User: The target is a DUF86 domain-containing protein from Bacillota: MVNKDVLRKKVQYIEANLEKLAYLKQLSSQEFIEDFRNIETAKHLLQVSIEAMLDISNHIIARNRWGTPDKSADSIRLLREKGYFSEAEEELFTKMIKFRNRVVDLYHDINEKEVYKILQENLQDFSRFLKSIAKNNFSNPQK
The starting nanobody, numbered sequentially along its chain, is: QVQLQESGGGLVQPGGSLRLSCAASGTNVSESAMGWYRQAPGKERELVASILTPRLSFYAESVEGRFTISRDNVKNTLYLQMNSLKPEDTAMYYCRDDIKESWGQGTQVTVSS

Expert: Every structure and binding effect here is a model's prediction, presumably a reasonable guess but not a measurement.

User: With that nanobody as the template, will I99S let the binder engage the target more strongly?

Expert: No, less strongly, the model predicts. Ile99 in CDR3 rests against the target's Lys4 and Asp5. Serine offers little nonpolar surface to replace it, which may be why the variant has no reliable pose.

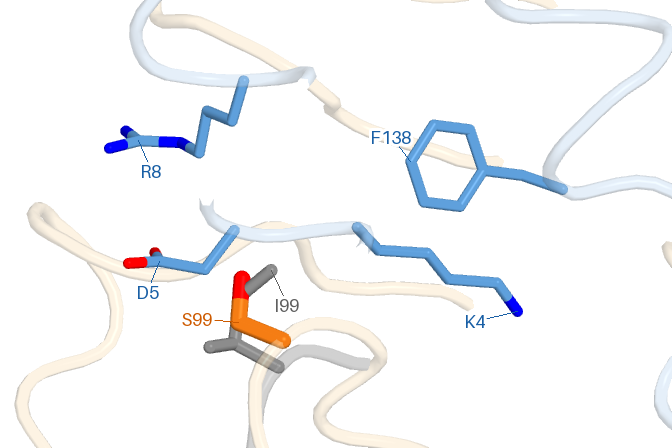
I99S near the target's Lys4, Asp5, Arg8 and Phe138, with the old side chain gray, the new one orange and target residues blue. In every panel, a dashed line is a polar contact in that particular model; the text counts only contacts that most of the models share.

User: Briefly: I99P and binding?

Expert: It is predicted to impair binding severely, leaving the pose uncertain. Proline probably cannot reach across the target's Lys4 and Asp5 as isoleucine does, and its ring may distort CDR3.

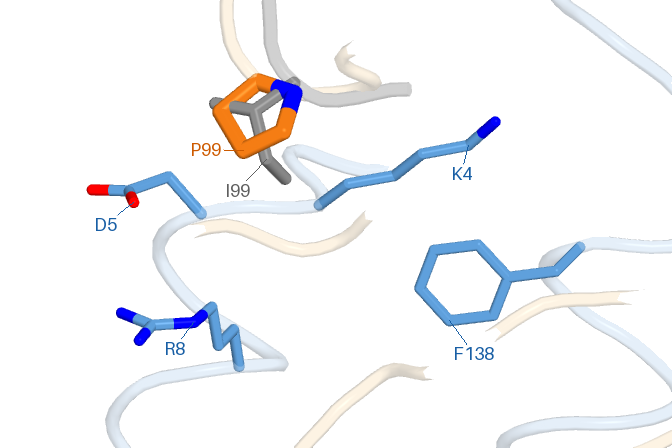
I99P beside the target's Lys4, Asp5, Arg8 and Phe138.

User: Does the P54V+R55N variant bind less or more avidly than the template?

Expert: Far less avidly in the prediction, with no trustworthy pose. In CDR2, Pro54 only grazes the target's Gln12 but may shape the loop. Arg55 lies against the target's Glu15 and Glu19 and forms a salt bridge with the latter, which neutral asparagine cannot do. This step does not separate the two changes.

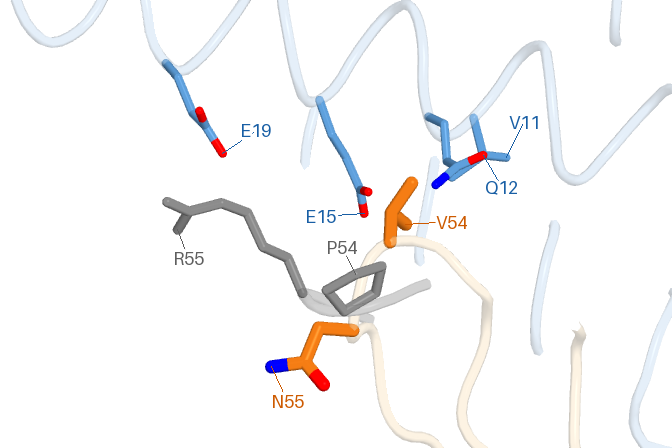
P54V+R55N laid onto the template's pose, with the target's Val11, Gln12, Glu15 and Glu19.

User: Summarise the binding consequence of T53D.

Expert: Greatly reduced predicted binding, and no dependable pose. Thr53 in CDR2 fits against the target's Val11, Gln12 and Glu15 and hydrogen-bonds to Glu15. Aspartate loses the methyl group and the hydroxyl donor, and likely repels that glutamate.

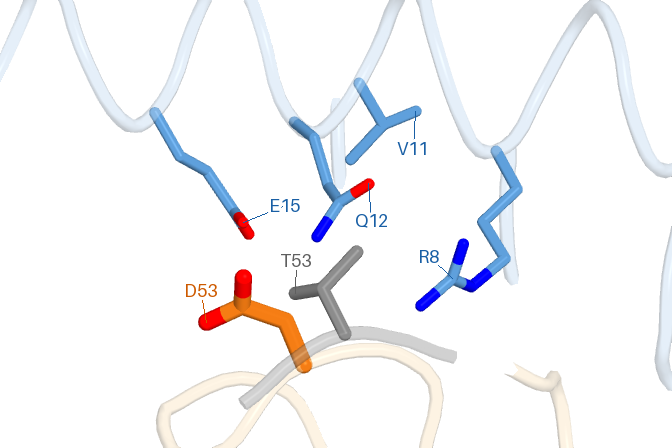
T53D laid onto the template's pose, with the target's Arg8, Val11, Gln12 and Glu15.

User: Would S32T+T53Q tighten or loosen the grip on the target?

Expert: Loosen it greatly, by the model's estimate, and the placement becomes unclear. Ser32 in CDR1 just brushes the target's Arg8. Glutamine at binder position 53 may be too long to reproduce threonine's hydrogen bond to the target's Glu15, but either change could be responsible.

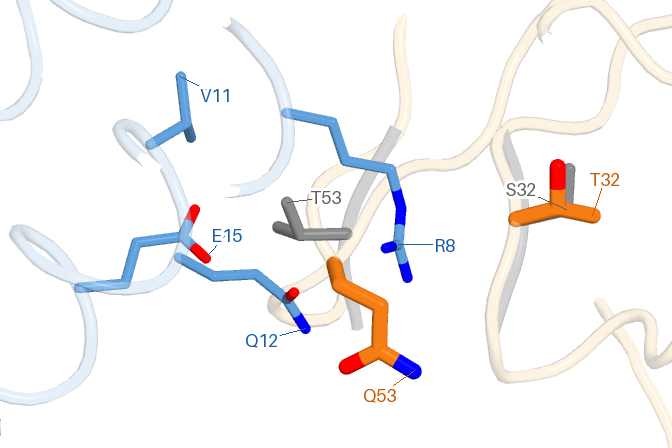
S32T+T53Q laid onto the template's pose, with the target's Arg8, Val11, Gln12 and Glu15.

User: Evaluate S32H: better binder, worse binder, or equivalent?

Expert: A worse predicted binder, without a reliable pose. Ser32's faint contact with the target's Arg8 hardly explains this. Perhaps an imidazole ring crowds the arginine or disturbs CDR1.

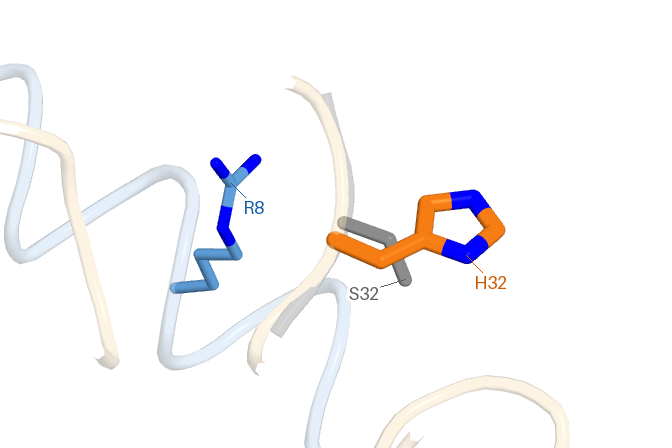
S32H beside the target's Arg8.

User: Will L56M+I99T let the binder engage the target more strongly?

Expert: No, it is expected to engage far less strongly, and the model cannot place it with confidence. Leu56 in CDR2 nestles against the target's Leu130, Lys131 and Ala134. Methionine is more flexible and may fit there less snugly, while threonine offers the target's Lys4 and Asp5 less surface than Ile99. Their shares of the loss are unknown.

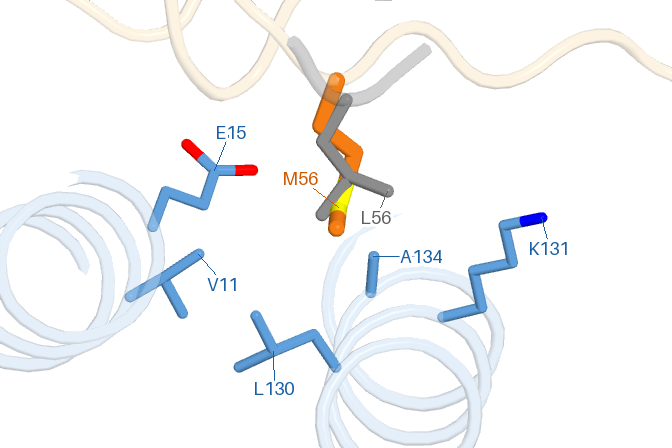
L56M with the target's Val11, Glu15, Leu130, Lys131 and Ala134.

User: Briefly: L56S+I99Y and binding?

Expert: The pair sharply impairs modelled binding and leaves no credible pose. Serine removes Leu56's hydrophobic bulk from the target's Leu130 and Ala134, and tyrosine brings a large ring where Ile99 meets the target's Lys4 and Asp5. Either could do the damage.

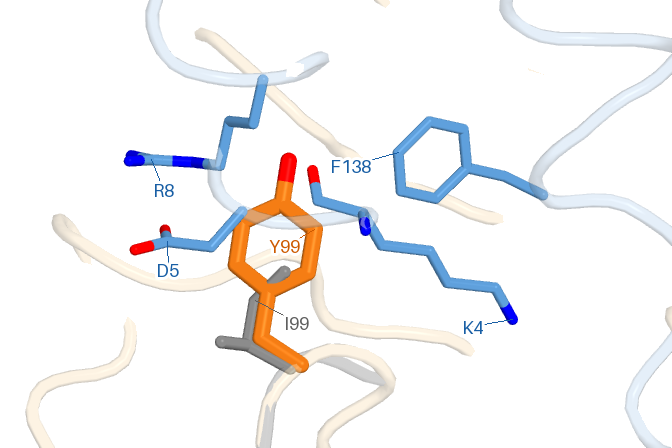
I99Y laid onto the template's pose, with the target's Lys4, Asp5, Arg8 and Phe138.

User: Does the S32Y variant bind less or more avidly than the template?

Expert: Much less avidly, the model suggests, with its pose in doubt. Tyrosine fares worse than the smaller histidine, so I infer that there is little room where Ser32 approaches the target's Arg8.

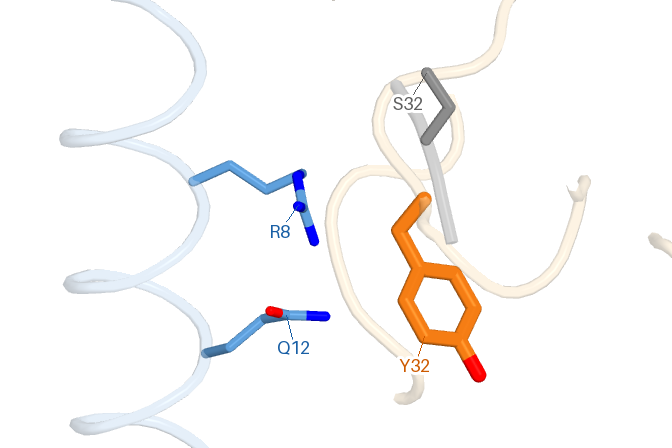
S32Y near the target's Arg8 and Gln12.

User: Summarise the binding consequence of L52V.

Expert: Greatly enhanced predicted binding, so this becomes the template. Leu52 in CDR2 presses against the target's Arg8, Val11, Ala134 and Phe138, and makes a backbone hydrogen bond with Arg8. Valine keeps that bond and the Phe138 contact but gives up the other packing. The contacts alone do not explain the gain; a shorter, beta-branched side chain may ease crowding or steady the loop.

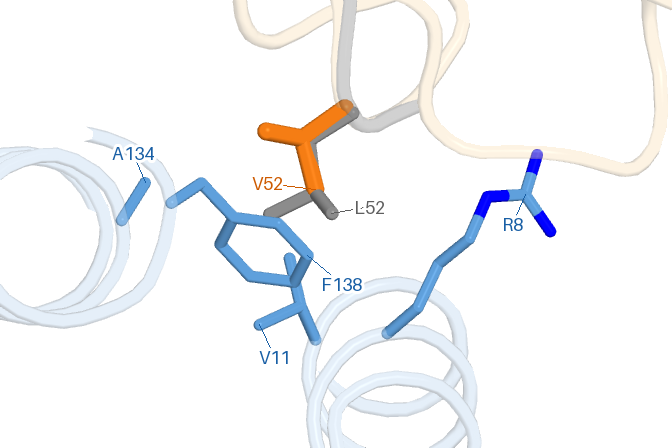
L52V among the target's Arg8, Val11, Ala134 and Phe138.

User: Would I99F tighten or loosen the grip?

Expert: The model expects a much looser grip and finds no convincing pose. Phenylalanine is hydrophobic like Ile99, so shape seems to matter: a rigid ring may sit poorly against the target's Lys4 and Asp5.

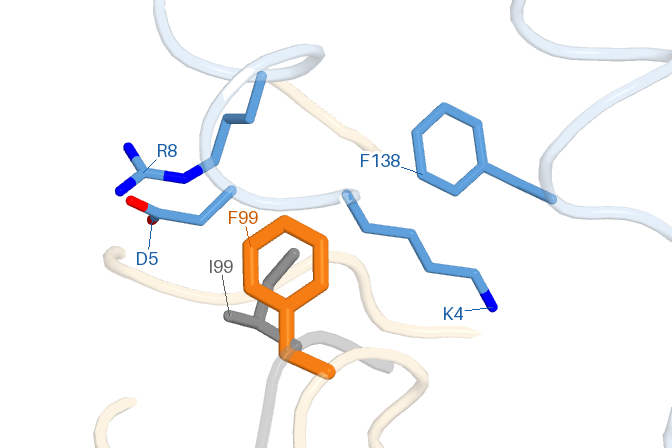
I99F near the target's Lys4, Asp5, Arg8 and Phe138.

User: Evaluate S57T+F58L: better, worse, or equivalent?

Expert: A better predicted binder, and both changes join the template. In CDR2, Thr57 only skims the target's Lys131, as serine did. Phe58 lay against the target's Ala134, Lys135, Phe138 and Ser139; leucine keeps the first two, leaves the others and adds Lys131. The binder's Val52 also reaches the target's Ala134. Leucine may suit the alanine and the lysines' nonpolar stems, though neither change is tested alone.

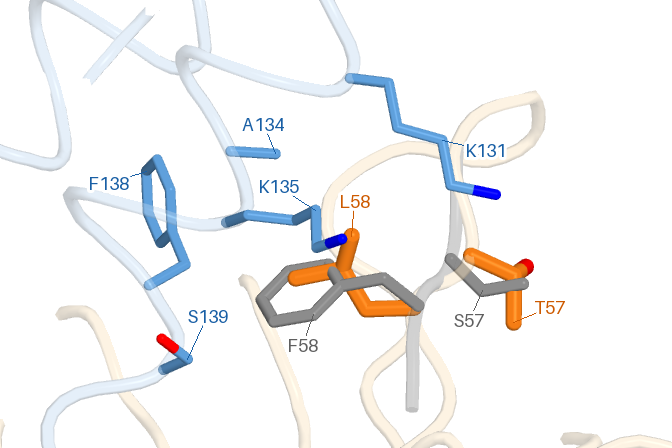
S57T+F58L with the target's Lys131, Ala134, Lys135, Phe138 and Ser139.

User: Will D98Q let the binder engage the target more strongly?

Expert: Yes, more strongly in the prediction, and it is carried forward. Asp98 in CDR3 scarcely reaches the target's Lys4 and Phe138. Glutamine lies against Phe138 and hydrogen-bonds to its backbone, plausibly because it is longer and has an amide donor.

Elsewhere, the binder's Tyr37 shifts its hydrogen bond from the backbone of the target's Phe138 to that of Ser139. The binder's Arg96 gains packing and a backbone hydrogen bond with the target's Pro141, while its Val52 loses touch with the target's Ala134.

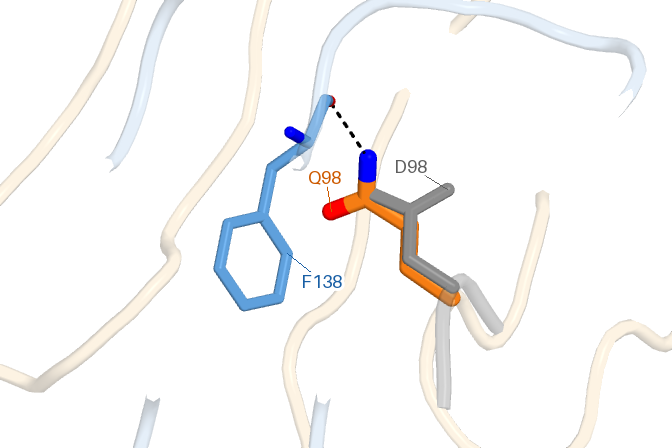
D98Q beside the target's Phe138.

User: Briefly: E31Y and binding?

Expert: No appreciable predicted effect, so the template keeps Glu31. This CDR1 position makes a backbone hydrogen bond with the target's Arg8 in both versions, which may be why the side chain matters little. The binder's Ser32 loses its own backbone bond with Arg8 at no evident cost.

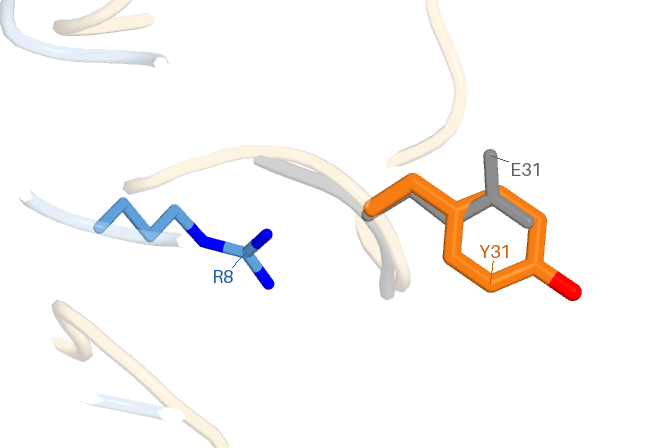
E31Y beside the target's Arg8.

User: Does the I99L variant bind less or more avidly than the template?

Expert: About equally avidly, as modelled, and Ile99 stays. Leucine holds the contact with the target's Lys4 but drops Asp5. A branched aliphatic side chain of the same size seems sufficient.

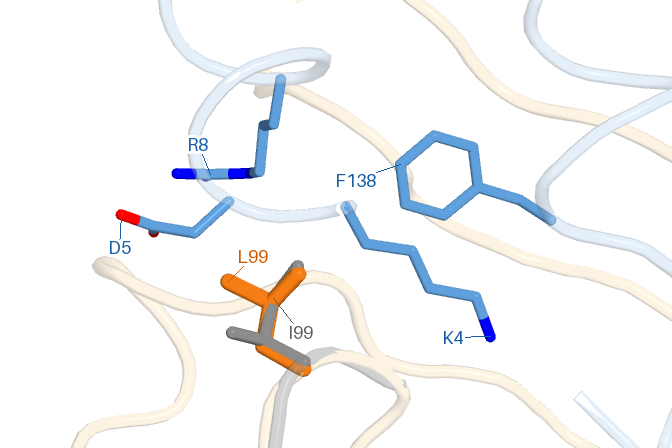
I99L near the target's Lys4, Asp5, Arg8 and Phe138.

User: Summarise the binding consequence of R55K+I99W.

Expert: Greatly reduced predicted binding. Lys55 hardly touches the target's Glu15 and Glu19, losing arginine's salt bridge. Trp99 leaves the target's Asp5 and spreads over Lys4, Leu7, Arg8, Val11 and Phe138. The binder's Leu47 and Val52 gain packing, but its Glu31 and Ser32 lose their backbone bonds with the target's Arg8, and its Tyr37 bonds to the target's Phe138 instead of Ser139. Tryptophan may be wedging the interface out of position, though it is not isolated here.

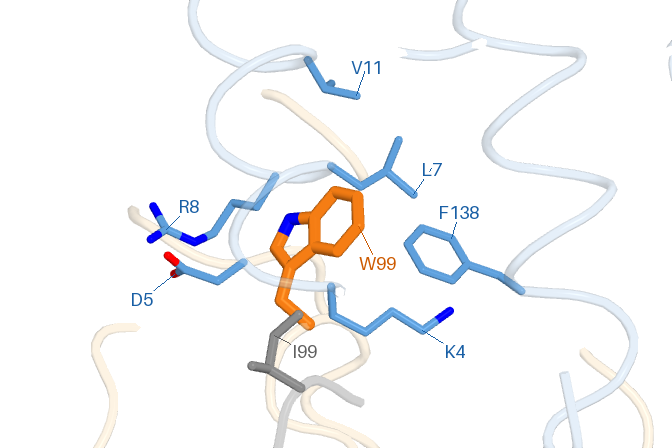
I99W among the target's Lys4, Asp5, Leu7, Arg8, Val11 and Phe138.

User: Would R96K tighten or loosen the grip?

Expert: Likely neither, by the model's reckoning, so Arg96 remains. This CDR3 residue rests on the target's Pro141 and hydrogen-bonds to the backbone of Asn140, Pro141 and Lys143. Lysine keeps only the Pro141 bond, and both sit near the like charge of the target's Lys4. A new salt bridge from the binder's Glu101 to Lys4 may compensate.

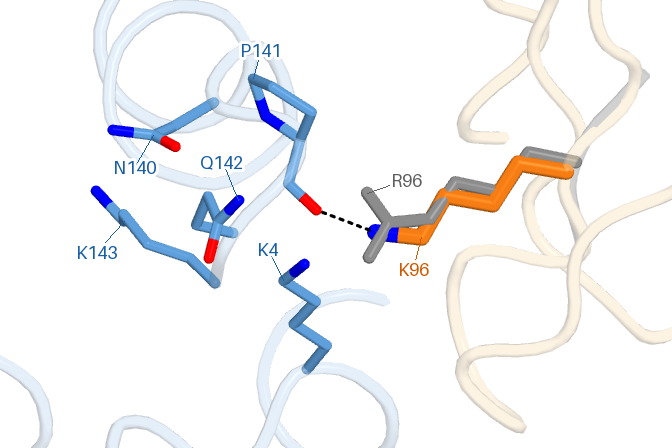
R96K with the target's Lys4, Asn140, Pro141, Gln142 and Lys143.

User: Evaluate R55N: better, worse, or equivalent?

Expert: Equivalent in the prediction, and the template is unchanged. Asparagine gives up Arg55's packing on the target's Glu15 and Glu19 and the Glu19 salt bridge, so these appear dispensable here. That points toward P54V and I99W in the earlier pairs, although the first pair had a different template and the second used lysine.

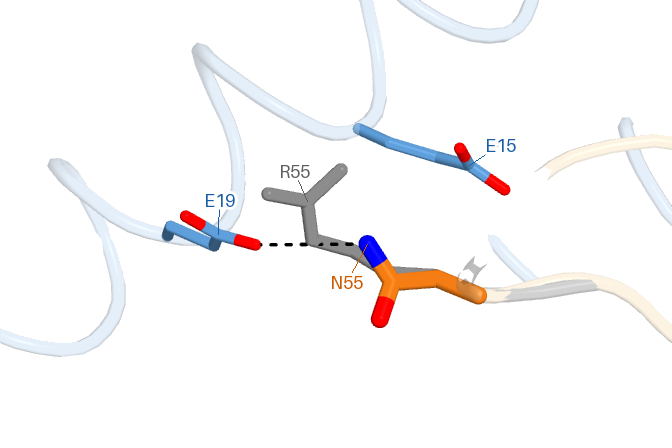
R55N beside the target's Glu15 and Glu19.

User: Which design comes out best?

Expert: The one carrying L52V+S57T+F58L+D98Q, predicted to bind far better than the start, with a confidently modelled interface.

Its sequence is: QVQLQESGGGLVQPGGSLRLSCAASGTNVSESAMGWYRQAPGKERELVASIVTPRLTLYAESVEGRFTISRDNVKNTLYLQMNSLKPEDTAMYYCRDQIKESWGQGTQVTVSS

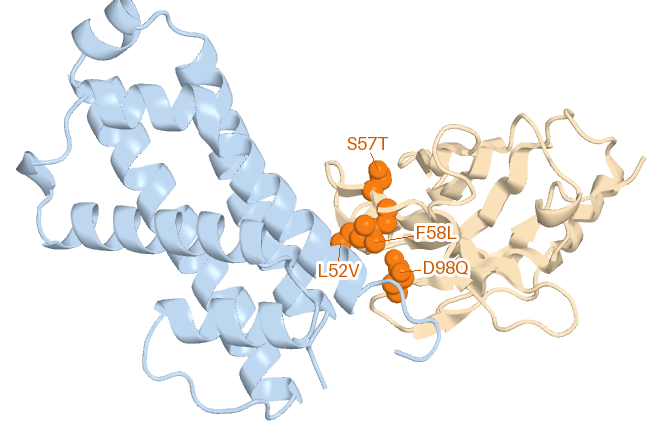
The whole final complex, with the target pale blue, the binder pale orange and side chains that differ from the start as orange spheres.

User: What does this target want from a binder?

Expert: The predictions favor a close fit across its helices and the loop that follows them. In CDR2, they favor compact Val52 against the target's Phe138, and Thr53 with its hydroxyl toward the target's Glu15. Aliphatic Leu56 and Leu58, with Thr57 between them, cover the target's Leu130, Lys131, Ala134 and Lys135, though the evidence for those three comes from paired changes.

In CDR3, they favor an amide at 98 that reaches the backbone of the target's Phe138, and isoleucine or leucine at 99 against the target's Lys4. Binder residues 30 to 32 hold the target's Arg8 through backbone hydrogen bonds, while Tyr37 and Arg96 bond to the target's loop. Binder positions 31, 55 and 96 each tolerate the one substitution tried alone.

The predictions argue against rings at binder position 32, aspartate at 53, and serine, proline or aromatic side chains at 99, and they suggest caution in replacing Pro54. On this surface, they favor side chains of the right size and shape over those that simply touch more of the target.